# Designing a minibinder against a putative pterin-4-alpha-carbinolamine dehydratase

The surface this binder covers has three parts: a largely nonpolar helix face, an exposed strand edge, and neighbouring loops rich in histidine. It belongs to a putative pterin-4-alpha-carbinolamine dehydratase from Actinomycetota, and the binder is 64 residues long. All structures and binding outcomes here are computed predictions, not experimental measurements.

Target sequence: MTGDAHEADETAPTSREDLDAAGLHDWAVQAGMLRTRLATGDFATGLRLVNRIGAAAEAAGHHPDVDLRYPHVDIGLISHDAGKLTARDTSLAREVSAIAAEEGIGAAPPED

Starting binder: SNFVLRLYQPLATDKDGNVTAVAVATKDADGNLSMRIEVYSDDLDGFAENFDEFMDRVKKFFGL

This is the structural model for those sequences.
Amino acid sequence: MTGDAHEADETAPTSREDLDAAGLHDWAVQAGMLRTRLATGDFATGLRLVNRIGAAAEAAGHHPDVDLRYPHVDIGLISHDAGKLTARDTSLAREVSAIAAEEGIGAAPPED
Amino acid sequence: SNFVLRLYQPLATDKDGNVTAVAVATKDADGNLSMRIEVYSDDLDGFAENFDEFMDRVKKFFGL
């Protein structure tokens, strides 16, 4: 059975309904990337979260775009080798959300 | 952009030595701080060490 390989190679969900079903309520697809905004409140808190997210990305072998400023951090994910969103993106997105939750930081799609 | 101060650091390279991720930290004329990490490829040799170094530089450079 090729189910695990299918999940790893398949296009990740893009609709609001599919993202919610995947546990990604705090994320949206914007400009082809899976994106969230972490409401960190100040730069130092954001830097701490980015450091934790960086460690998770390294452990996962998959890395996000990061945009840290006062008062938030924007995270963007895409699988460059596939040219699209894959399970690697959604898996890391859930880890990012978990890190934010552990730190007591609210997360929601960025305003566009 | 009107930046007073800028830190730039390549974070990763591919097997051919091309830069595949970069980090930039800035302080603009109004004193606003920002940091951006851009990833261009999944071939990211060296990322972990360069990321740790960059984060340390940002912390020291901005007094955080």

The binder's third strand pairs with the target's strand at Val66 and Leu68, while its helix lies along the target's helix from Phe43 to Glu58. Mutations always refer to the binder, and each variant is built on the running best and compared with it.

## 1. Positions 51 and 64

Together, p.Phe51Tyr and p.Leu64Arg may render the binder far less potent than the starting design. The binder's Phe51 rests against the target's Val50, Asn51 and Gly54, and its Leu64 against the target's Phe43. The variant cannot be placed reliably, perhaps because a hydroxyl or a charge is costly to bury here.

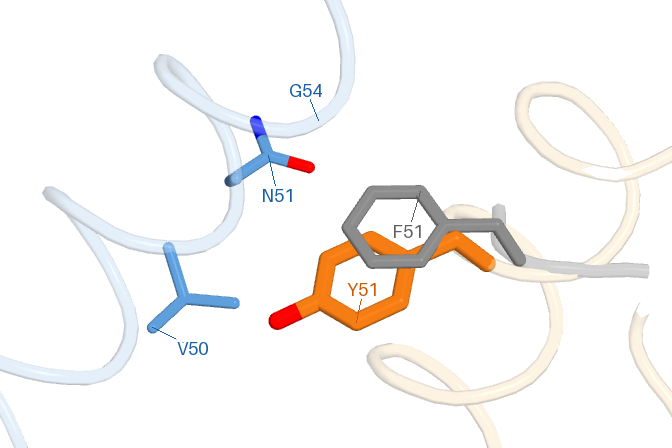
p.Phe51Tyr overlaid on the earlier pose beside the target's Val50, Asn51 and Gly54, with the old side chain gray, the new one orange and target residues blue. In every panel, a dashed line is a polar contact in that particular model; the description keeps to bonds found in a majority of the models.

## 2. Positions 9 and 33

The prediction for p.Gln9Met with p.Leu33Arg is affinity-enhancing. Neither residue at position 9 makes a lasting contact. On the third strand, Arg33 keeps leucine's contact with the target's Phe43, and arginine can offer an aromatic ring both a hydrocarbon stem and a cation. The binder's Ser34 now meets the target's Arg69, although its Arg36 also nears that like charge. Both mutations carry forward, their contributions unseparated.

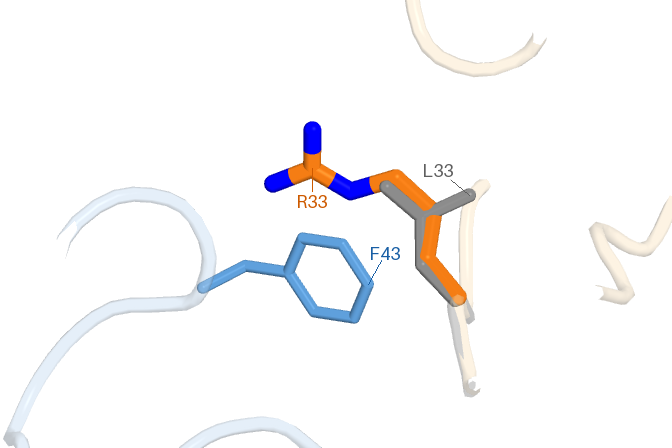
p.Leu33Arg beside the target's Phe43.

## 3. Positions 33 and 48

Predicted binding under p.Arg33His and p.Ala48Val is severely impaired. His33 still touches the target's Phe43, and Val48, in the binder's helix, still touches the target's Glu58. The contacts do not explain the drop, though valine generally suits helices less well than alanine.

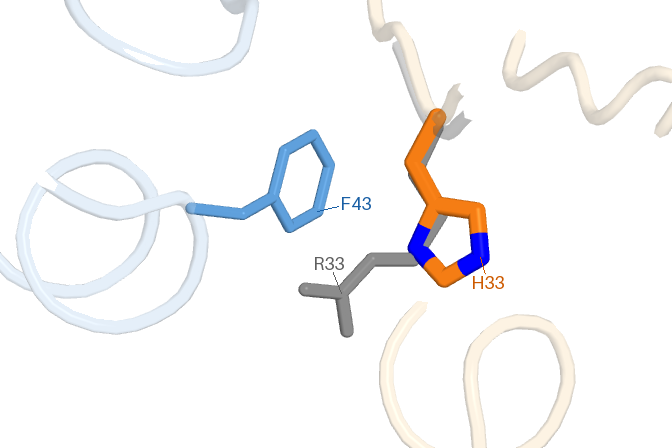
p.Arg33His beside the target's Phe43.

## 4. Positions 33 and 44

The pair p.Arg33Phe and p.Leu44Phe is a large computed loss for binding. The new rings keep the old partners: the target's Phe43 for position 33 and its His63 for loop position 44. The binder's Phe47 even gains a contact with the target's Glu58, so lost contacts cannot account for this result.

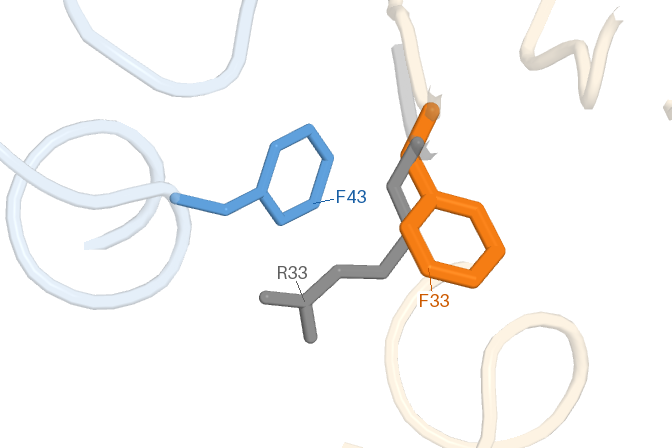
p.Arg33Phe beside the target's Phe43.

## 5. Positions 35 and 47

With p.Met35Glu and p.Phe47Ala applied, modelled binding is greatly reduced. The binder's Met35 lies against the target's Val50 and Leu68 and pairs with the latter's backbone, while its Phe47 covers the target's His63. No dependable binding arrangement remains. Glutamate probably suits these nonpolar neighbours poorly, and alanine lacks the ring's reach.

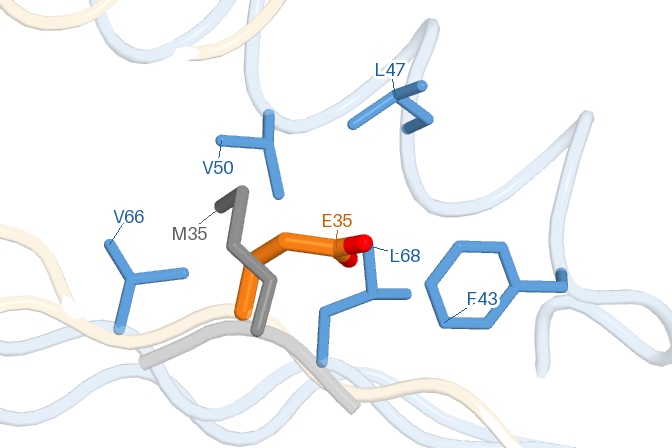
p.Met35Glu overlaid on the earlier pose among the target's Phe43, Leu47, Val50, Val66 and Leu68.

## 6. Positions 40 and 42

Combining p.Tyr40Leu and p.Asp42Pro may leave the binder much less potent. Tyr40 only grazes the target's His80, but Asp42, in the same binder loop, hydrogen-bonds to the backbone of the target's His80 and Asp81 and forms a salt bridge with its Arg88. The variant's placement is uncertain, plausibly because proline lacks the carboxylate and constrains the loop.

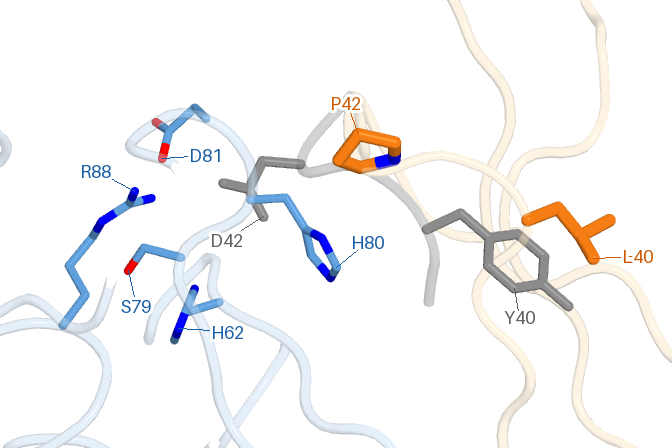
p.Asp42Pro and p.Tyr40Leu overlaid on the earlier pose near the target's His62, Ser79, His80, Asp81 and Arg88.

## 7. Positions 51 and 55

The prediction for p.Phe51Asn with p.Met55Ser is strongly affinity-reducing. The original helix residues together cover the target's Leu47, Val50, Asn51 and Gly54. Their smaller, polar replacements probably leave this patch poorly covered, and no convincing complex emerges.

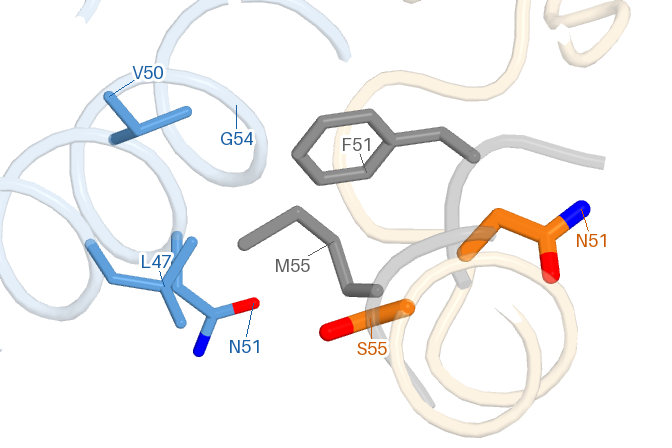
p.Met55Ser and p.Phe51Asn overlaid on the earlier pose beside the target's Leu47, Val50, Asn51 and Gly54.

## 8. Positions 48 and 51

Under p.Ala48Lys and p.Phe51Gln, computed binding is badly impaired. The binder's Ala48 touches the target's Glu58, where lysine could in principle form a salt bridge, but the variant finds no trustworthy position. Losing the flat ring over the target's Val50 and Gly54 may outweigh any such attraction.

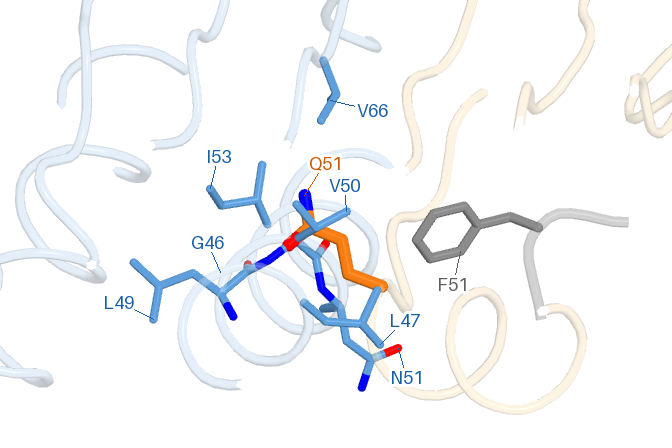
p.Phe51Gln overlaid on the earlier pose near the target's Leu47, Val50, Asn51, Ile53 and Val66.

## 9. Positions 33 and 58

Together, p.Arg33Thr and p.Val58Ile are a predicted loss for binding. Thr33 retains the contact with the target's Phe43, and Ile58, in the binder's helix, retains that with the target's Leu47. Unchanged partners leave the cause unclear.

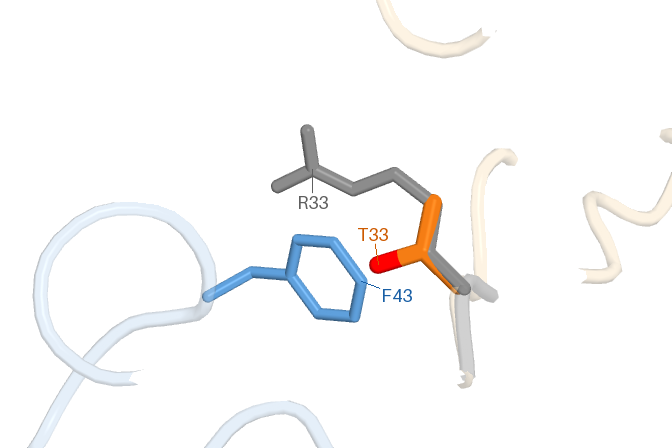
p.Arg33Thr beside the target's Phe43.

## 10. Positions 36 and 39

With p.Arg36Met and p.Val39Gln applied, binding is expected to fall steeply. Met36 removes a like charge near the target's Arg69, but makes no lasting contact. Gln39 loses valine's backbone hydrogen bonds to the target's Asp65 and His80. Valine favors strands, so it may help hold that backbone in place.

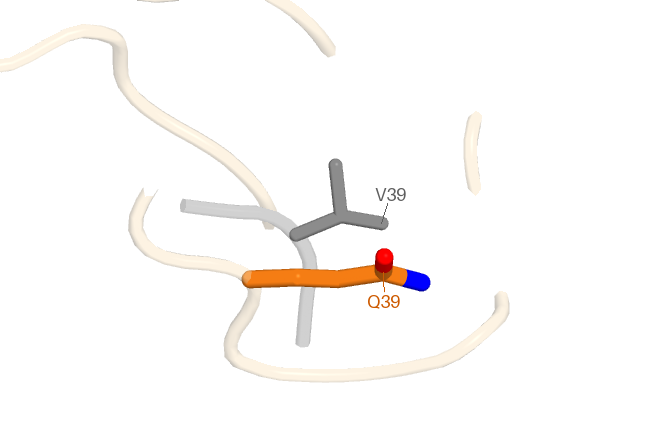
p.Val39Gln with the old binder overlaid on the new pose and no target residue close enough to draw.

## 11. Positions 37 and 44

The pair p.Ile37Val and p.Leu44Ile may render the binder far less potent. The binder's Ile37 meets the target's Val66 and pairs with its backbone, while Leu44 leans on the target's His63. Both changes are conservative, yet the binding mode becomes uncertain. A close steric fit may matter, though the contacts cannot establish this.

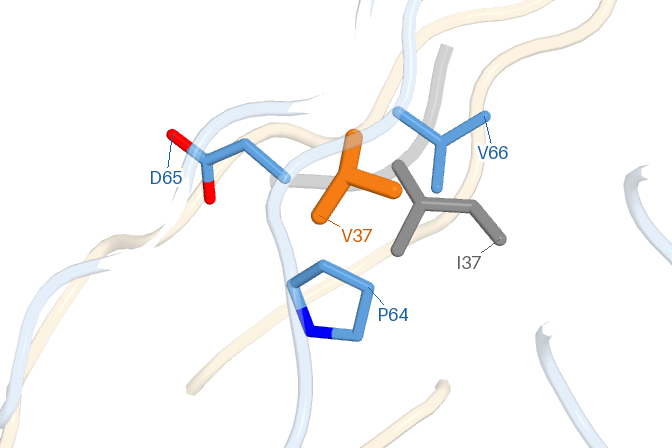
p.Ile37Val overlaid on the earlier pose beside the target's Pro64, Asp65 and Val66.

## 12. Positions 45 and 53

The prediction for p.Asp45Pro with p.Glu53Arg is affinity-enhancing. Neither position holds a contact with the target before or after, so any explanation is indirect. Proline may stiffen the loop preceding the binder's helix, and shedding negative charge may suit this acidic target. Both mutations carry forward.

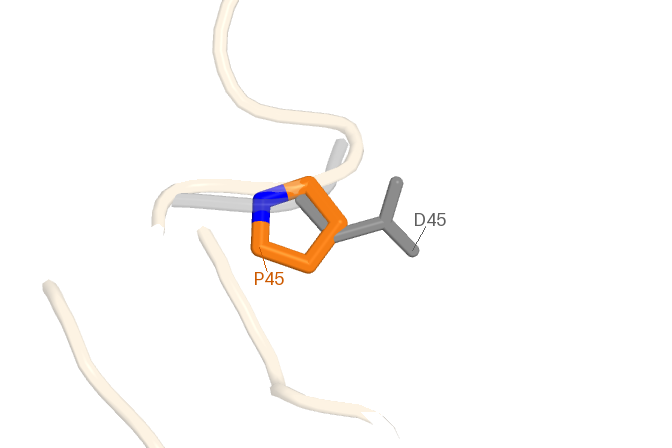
p.Asp45Pro, with no target residue close enough to draw.

## 13. Positions 33 and 39

Modelled binding under p.Arg33Ile and p.Val39Tyr is heavily impaired. Arg33 touches the target's Phe43, while Val39 fits against the target's His63 and makes backbone hydrogen bonds to its Asp65 and His80. The variant has no reliable placement; tyrosine may be too bulky for this junction.

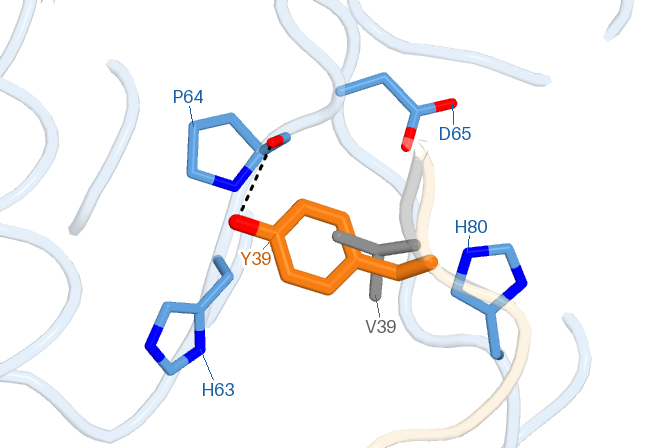
p.Val39Tyr near the target's His63, Pro64, Asp65 and His80.

## 14. Positions 51 and 55

Combining p.Phe51Met and p.Met55Leu is a major predicted loss for binding. Met51 loses the ring's contacts with the target's Val50, Asn51 and Gly54, and Leu55 only brushes the target's Leu47 and Asn51, which methionine meets fully. Both replacements are hydrophobic, suggesting that shape and reach matter too.

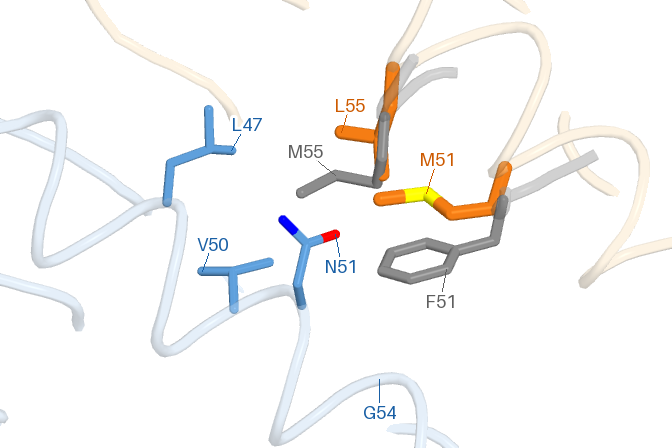
p.Met55Leu and p.Phe51Met beside the target's Leu47, Val50, Asn51 and Gly54.

## 15. Positions 2 and 38

With p.Asn2Ser and p.Glu38His applied, predicted binding is roughly maintained. Position 2 has no lasting target contact, and His38, like the glutamate before it, only skims the target's Asp65. Such peripheral positions seem tolerant of these changes, and the running best stays as it is.

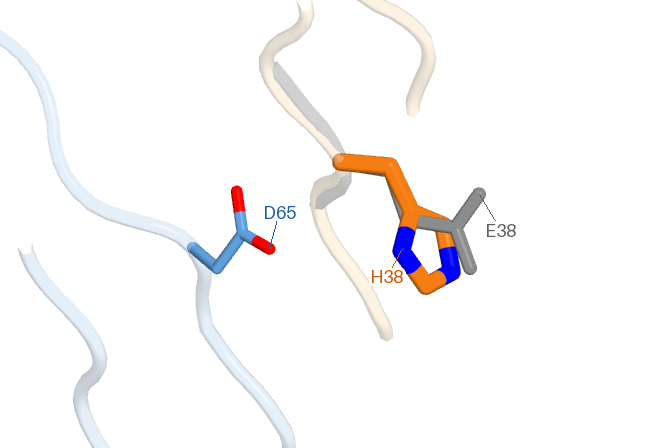
p.Glu38His beside the target's Asp65.

## 16. Positions 44 and 56

Together, p.Leu44Asn and p.Asp56Arg may render the binder more potent than the running best. Asn44 keeps leucine's contact with the target's His63 and adds a hydrogen bond, which the earlier phenylalanine and isoleucine side chains cannot supply. Helix position 56 has no lasting contact either way, but its charge reversal could also contribute. Both mutations are kept.

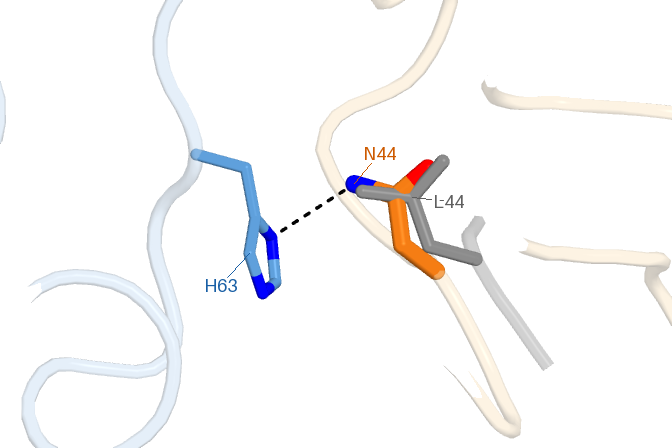
p.Leu44Asn beside the target's His63.

## The resulting design

Variant 16 is the overall best, with a confidently modelled interface and much better predicted binding than the start. It carries p.Gln9Met, p.Leu33Arg, p.Leu44Asn, p.Asp45Pro, p.Glu53Arg and p.Asp56Arg.

Final binder: SNFVLRLYMPLATDKDGNVTAVAVATKDADGNRSMRIEVYSDDNPGFAENFDRFMRRVKKFFGL

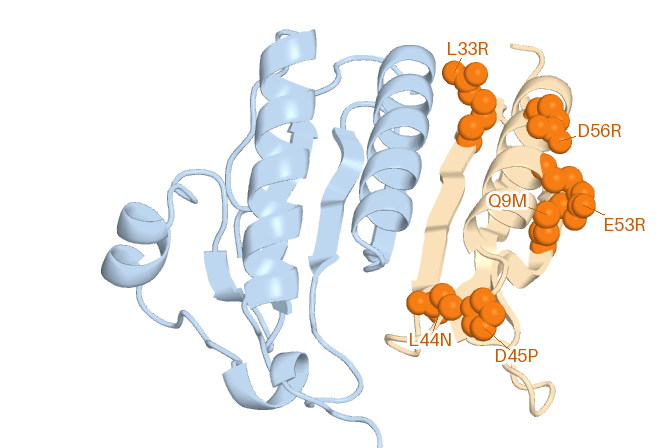
The final complex, with the target pale blue, the binder pale orange and side chains changed from the start as orange spheres.

## What this target wants

Because the mutations come in pairs, each preference is an inference. On the binder's strand, the predictions favor nonpolar Met35 and Ile37, paired with the target's Leu68 and Val66, and compact Val39 beside its Asp65 and His80. Arginine is the favored residue at position 33, against the target's Phe43.

On the binder's helix, they favor aromatic Phe51 over the target's Val50 and Gly54, long Met55 over its Leu47, and small Ala48 beside its Glu58. The binder's Val58 and Phe62 complete the nonpolar cover.

At the target's loops, they favor hydrogen bonding from the binder's Asp42 to the backbone of His80 and Asp81, and from its Asn44 to His63, which the binder's Phe47 also covers. Away from the interface, less negative charge may help.

The predictions argue against polar or charged residues at binder positions 35, 51 and 55, bulk at 39 and proline at 42, and against assuming that one hydrophobic side chain can replace another.